Side-chain chemistry at the interface of a minibinder and a bacterial globin

The site on this gammaproteobacterial globin poses a problem of mixed chemistry. Its helices present aromatic and aliphatic side chains next to charged arginines, while the surrounding loops expose polar backbone. A binder has to cover the nonpolar surface without leaving polar groups buried and unpaired. All structures and changes in binding described here are computed, with none measured in the laboratory.

Target sequence: MNPDQGPAFGVGDASFQAAGGEPGLQRLVADFYQVMDLAPEAAGVRAMYPADVSDARDRLASFLSGWLGGPKRYAEKYGGISIPQFHTRWQVGEAERDAWLFCMEQAIARQPFTPEFADYLLRQLRVPAERIRQVQAACPMRPGQS

Starting binder, 81 residues: GGFSLQAFFDFLEELGLPGVEDLQDFVEFFELIGGDFQRMIRQALESEESRESFRRVLKIFLPDLTDEQFEAIMRFIEENQ

Helix 2 of the binder lies across target F63, W100 and I132, and helix 4 rests against target V135. Mutations always refer to the binder. Each design is made from, and compared with, the best design so far, initially the starting sequence.

1. With mutations E31L and I60A, predicted affinity falls sharply. On helix 2, L31 trades glancing contact with target Y74 and H87 for packing on I83. On helix 4, alanine loses the isoleucine's contacts with target Q134 and V135, and this lost coverage is a plausible cost.

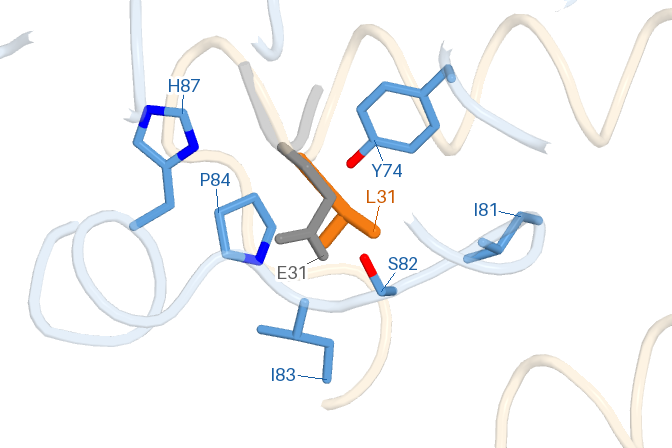
E31L near target Y74, I83 and H87, with the old side chain gray, the new one orange and target residues blue. Throughout, dashed lines are the polar contacts of just the one model drawn; some don't hold up in repeat predictions, and the text doesn't count them.

2. Variant L5H/E31F/V57T, assessed against the target, gives a predicted loss in affinity. H5 on helix 1 reaches target I83, and F31 lies against R59, I83, P84 and F86, so added contacts do not guarantee improvement. T57 still meets target V135, but may pay for bringing a hydroxyl to a nonpolar surface.

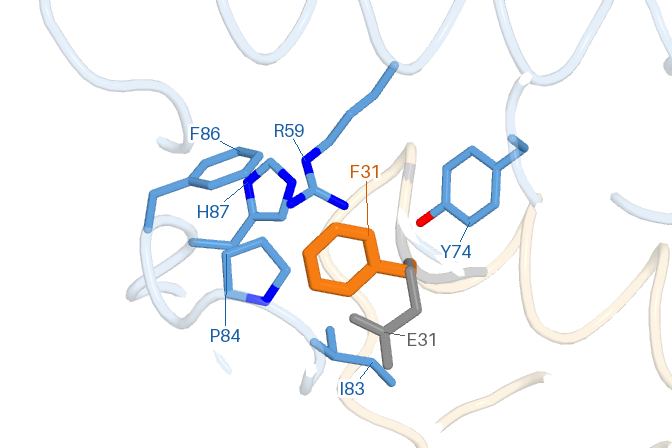
E31F with target R59, I83, P84 and F86.

3. The F3P/Q43E variant shows essentially unchanged predicted binding and is not retained. Proline in the opening loop gives up a faint contact with target S82, while E43 on helix 3 only grazes R142. Both positions appear peripheral.

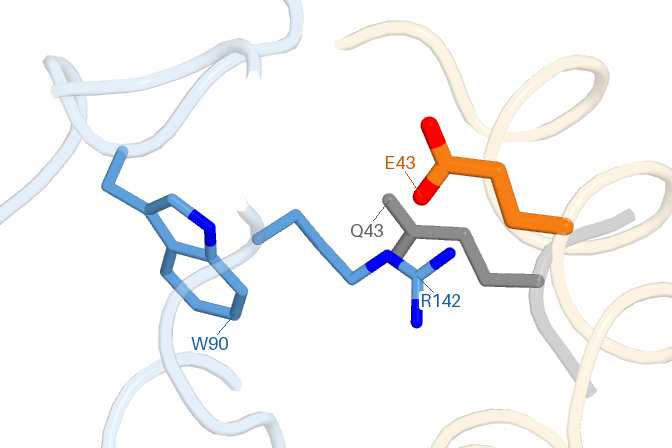
Q43E beside target W90 and R142.

4. For L32P and I60T, predicted affinity is far down. The binder shifts, and P32 meets target M48 and Y49 in place of R59, L60 and F63, losing leucine's backbone hydrogen bond to Y49. T60 no longer covers target V135. Proline may distort helix 2, though either mutation could be responsible.

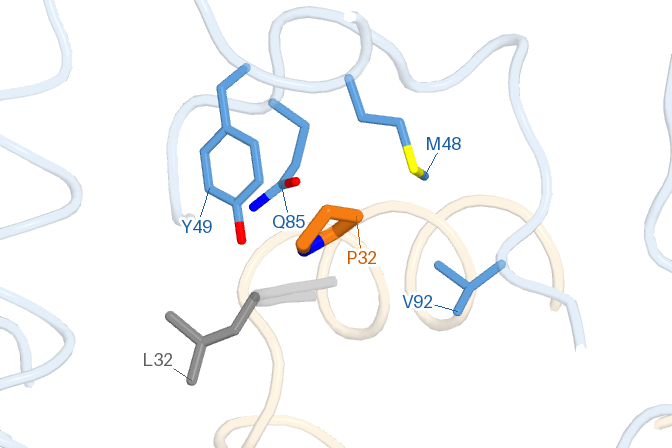
L32P near target M48 and Y49, with the old binder laid onto the new pose.

5. Variant F30W/I60H brings a large predicted loss in affinity. F30 had rested on target I132, and I60 on Q134 and V135. The variant cannot be placed reliably, so crowding by tryptophan or a poor fit of polar histidine remains conjecture.

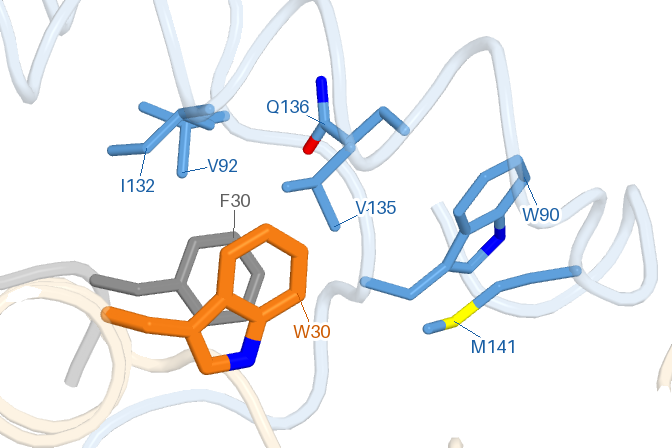
F30W with target W90, I132 and V135.

6. The E31K/L32R variant shows greatly reduced modelled binding. Its placement is too uncertain to assign contacts. Arginine replaces a leucine that sat against target R59, L60 and F63, where a positive charge would probably face both burial and repulsion.

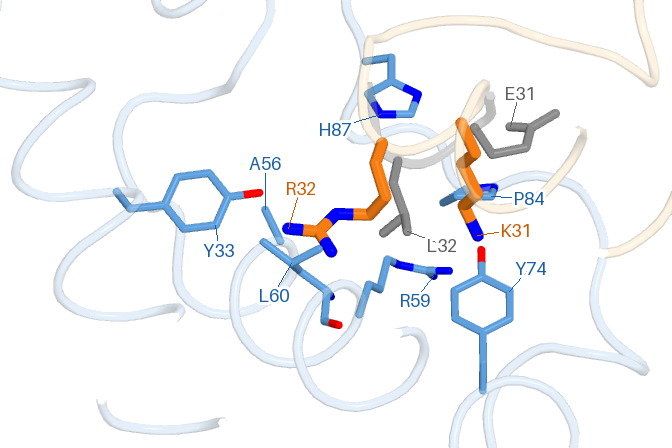
L32R and E31K near target R59, L60 and Y74, with the variant laid onto the earlier design's pose.

7. With G2A, F29L and V57I, expected affinity goes down. Position 2 stays clear of the target, and I57 adds target A138 to its V135 contact. On helix 2, L29 keeps target F63, P128 and I132 but loses W100 and A129, suggesting that leucine underfills the space occupied by the ring.

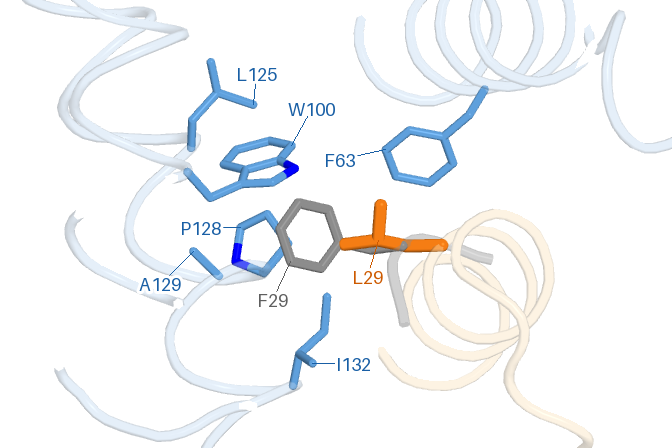
F29L among target F63, W100, P128, A129 and I132.

8. Variant L32F/D36V yields no clear change in predicted affinity and is set aside. The binder shifts, with F32 settling among target V45, M48, Y49, V92 and W100, and loop residue V36 reaching W90. Lost contacts, including binder I33 with target W100, may offset this new packing.

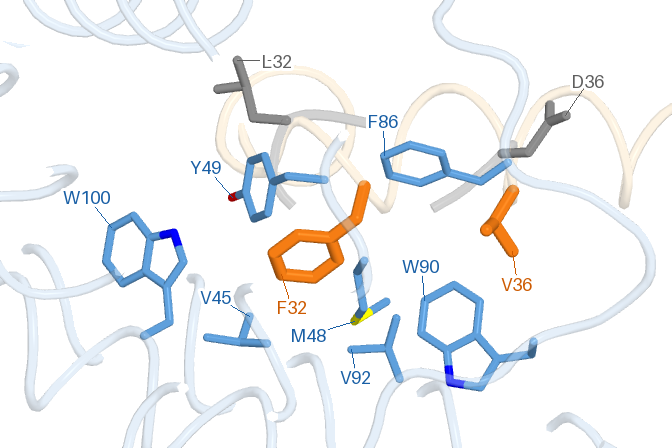
L32F and D36V near target Y49, W90 and W100, with the old binder laid onto the new pose.

9. The Q6L/I33M variant shows improved predicted binding and becomes the best design so far. On helix 1, L6 gives up a backbone hydrogen bond to target G79 but lies over both G79 and G80. On helix 2, M33 retains target V92, W100 and I132 and extends to R97. Methionine's flexible reach may help, although the two contributions cannot be separated.

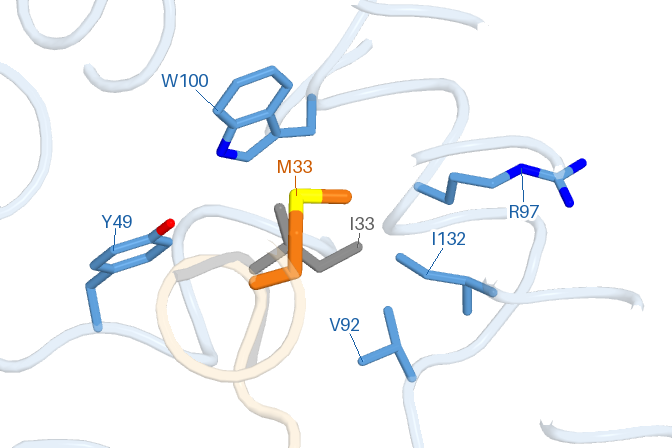
I33M with target V92, R97, W100 and I132.

10. For R39Q and F61Y, predicted affinity is lower. Position 39 on helix 3 loses a marginal contact with target W90. On helix 4, Y61 keeps target R131 but leaves V135, perhaps because its hydroxyl is awkward to accommodate.

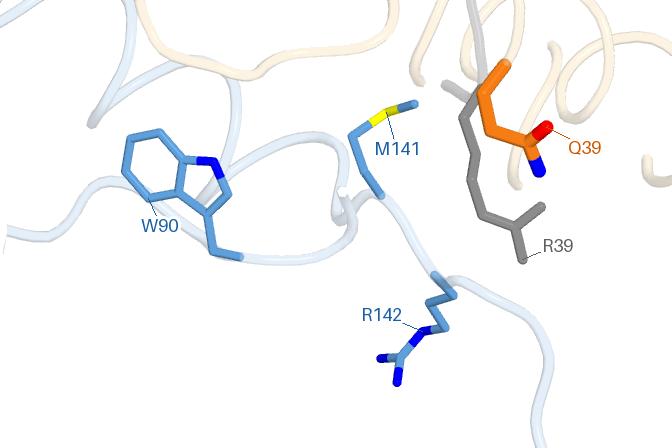
R39Q near target W90, M141 and R142.

11. Variant E21D/L32Y leaves computed affinity about level and is not kept. The shorter D21 on helix 2 loses a salt bridge to target K72. Y32 stays on target R59 and L60 and hydrogen-bonds to Y33, Y49 and W100, so gains and losses may cancel.

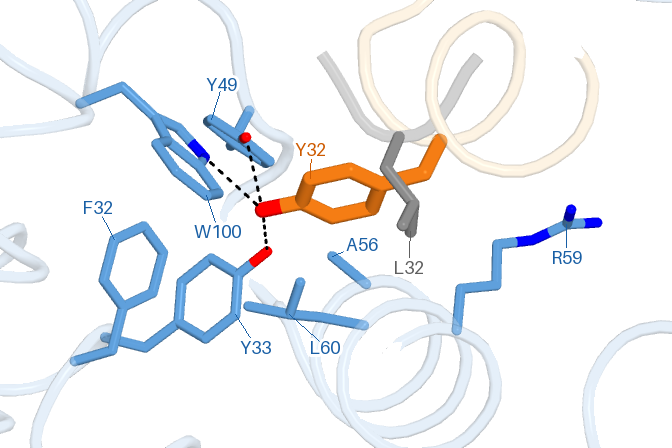
L32Y with target Y33, Y49, R59, L60 and W100.

12. The L6F/E31S variant shows much the same predicted binding and is also passed over. F6 covers target G79 and G80 as leucine does. S31 exchanges glutamate's hydrogen bond to target S82, present in this background, for contact with P84, suggesting that the bond is dispensable.

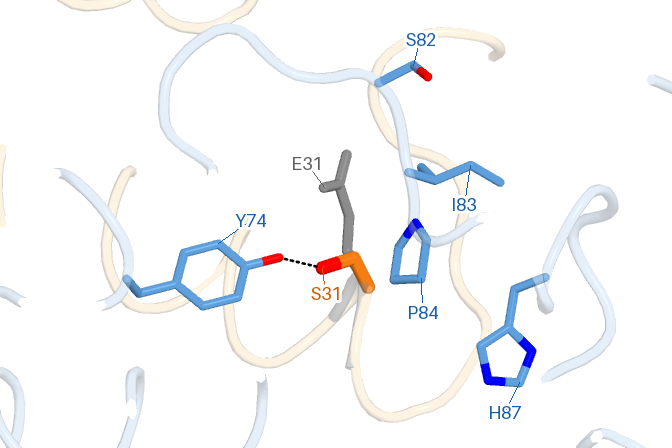
E31S beside target S82 and P84.

13. With L32I and S50R, predicted affinity rises, and both mutations are carried forward. I32 keeps target R59, L60 and F63 and adds Y74, though the backbone bond to Y49 disappears. R50 on helix 4 newly brushes target M141. The branched isoleucine may fit better, but its effect is not isolated.

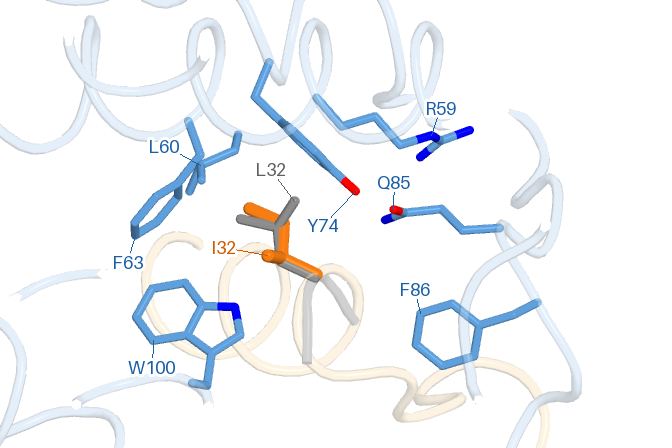
I32, from L32I, among target R59, L60, F63 and Y74.

14. Variant S4N/F30Y/M40I gives a predicted gain in affinity and becomes the best design so far. N4 remains marginal, Y30 sits more firmly on target I132, and position 40 on helix 3 moves from target W90 to C139. Binder R39 also gains target M141, and binder S53 bonds to the backbone of target A138. Together these suggest closer seating against the target's C-terminal region.

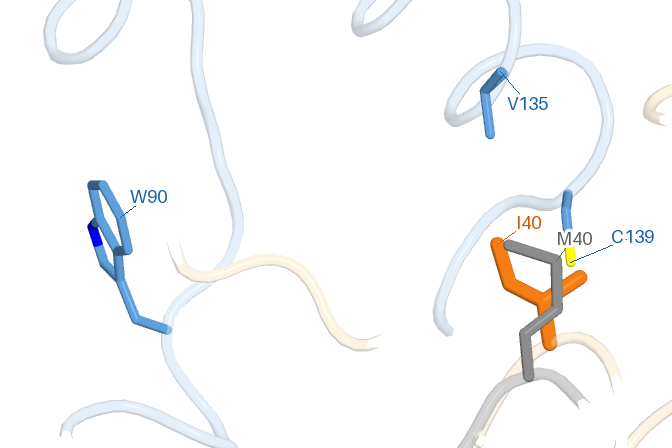
M40I near target W90, V135 and C139.

15. The L5Q/F26L/M33K variant shows far weaker predicted binding. Q5 loses a faint contact with target G80, and L26 on helix 2 trades V135 for P128. K33 forms a backbone hydrogen bond to target W90 but leaves V92, bringing a charge beside W100 and I132. That charge and the missing ring at 26 are both plausible costs.

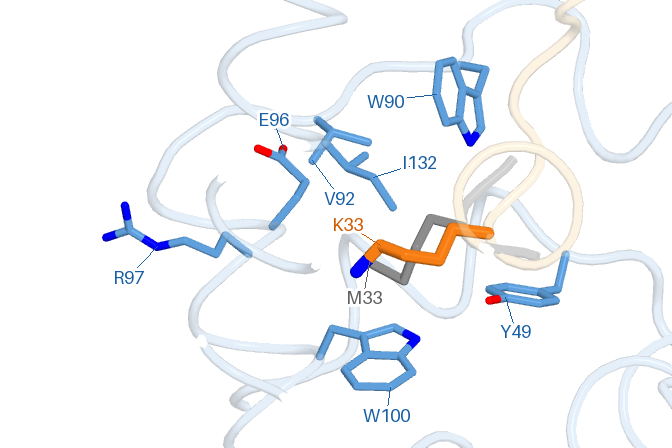
M33K with target W90, V92, W100 and I132.

16. For R39M, Q43N and F61Y, expected affinity declines. M39 stays along the target's tail but loses arginine's hydrogen bond to the S146 backbone, while N43 gains one to Q145. Y61 again leaves target V135, and binder R56 loses its bond to target A138, suggesting that helix 4 loosens.

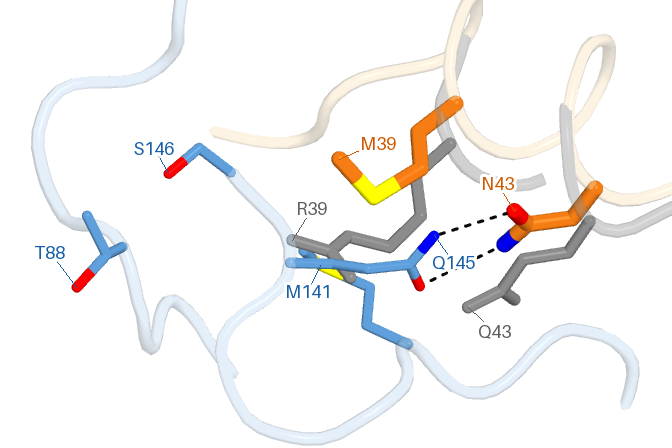
R39M and Q43N beside target M141, Q145 and S146.

17. Variant L6E/V57M produces a predicted loss in affinity. E6 restores the backbone bond to target G79 but gives up packing on both glycines, which may be worth more. M57 keeps target V135 and adds C139, so its contacts reveal no obvious defect.

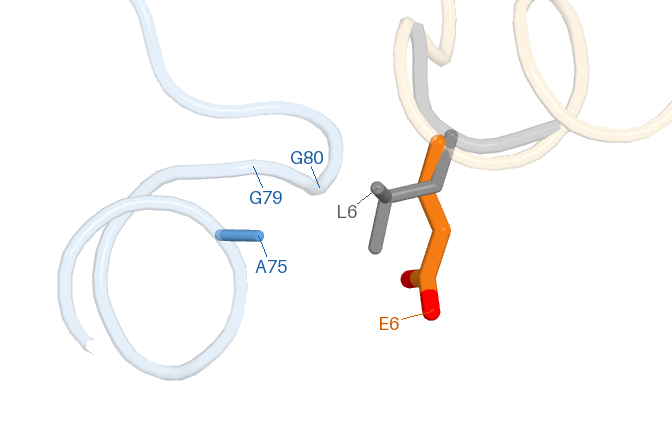
L6E near target G79 and G80.

18. The M33F/F61V variant shows little change in modelled binding and is not adopted. F33 meets target V92, W100 and I132 just as methionine does. V61 keeps only target R131, so losing V135 is probably not enough to explain the declines accompanying Y61.

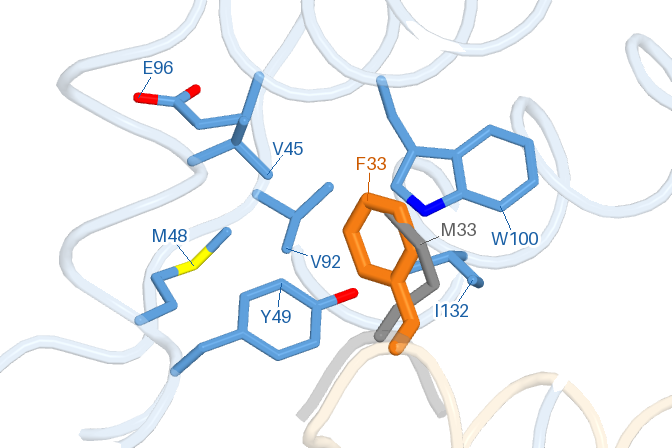
M33F among target V92, W100 and I132.

19. With F26T and Y30S, predicted affinity drops steeply. T26 keeps target R131 but loses I132 and V135, while S30 still touches I132. Replacing both rings with small polar groups probably uncovers nonpolar surface, which a new salt bridge from binder D22 to target R131 does not offset.

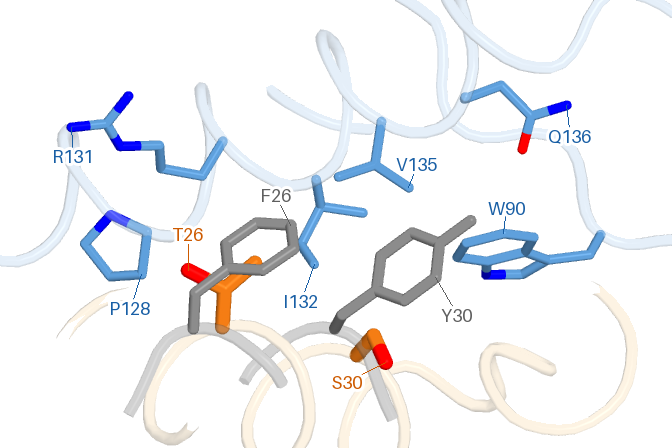
F26T and Y30S near target R131, I132 and V135.

The best design overall is design 14. It carries S4N, Q6L, F30Y, L32I, M33M's parent substitution I33M, M40I and S50R, has a confidently modelled interface, and is predicted to bind far better than the starting sequence.

Final sequence: GGFNLLAFFDFLEELGLPGVEDLQDFVEFYEIMGGDFQRIIRQALESEERRESFRRVLKIFLPDLTDEQFEAIMRFIEENQ

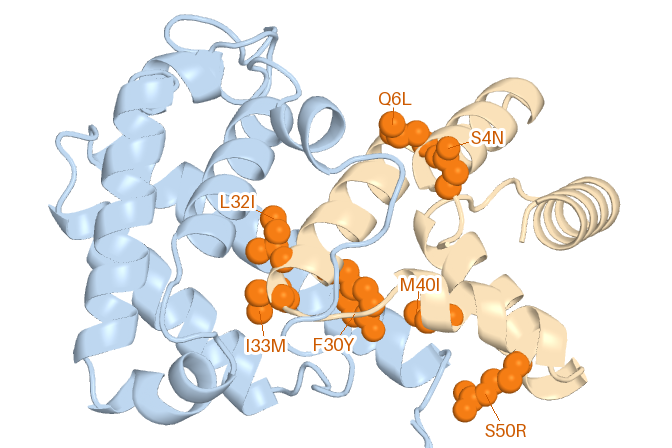
The final complex, with the target pale blue, the binder pale orange and side chains that differ from the start as orange spheres.

Because every design combines mutations, preferences at individual positions remain inferences. The predictions favor a nonpolar face on binder helix 2: phenylalanine at 26 against target R131, I132 and V135, phenylalanine at 29 against F63 and W100, and tyrosine or phenylalanine at 30 against I132. Isoleucine suits 32, beside target L60 and F63, and methionine or phenylalanine suits 33, beside V92 and W100.

On helix 4, the predictions favor keeping V57 and I60 over target V135, since every design replacing either fares worse. At the edges, they favor leucine or phenylalanine at 6 over the target's glycine loop, with binder R39, S53 and R56 hydrogen-bonding to the backbone of its C-terminal region. They argue against charge at 32 or 33, proline at 32, smaller side chains at 26, 29 or 60, tryptophan or serine at 30, and tyrosine at 61.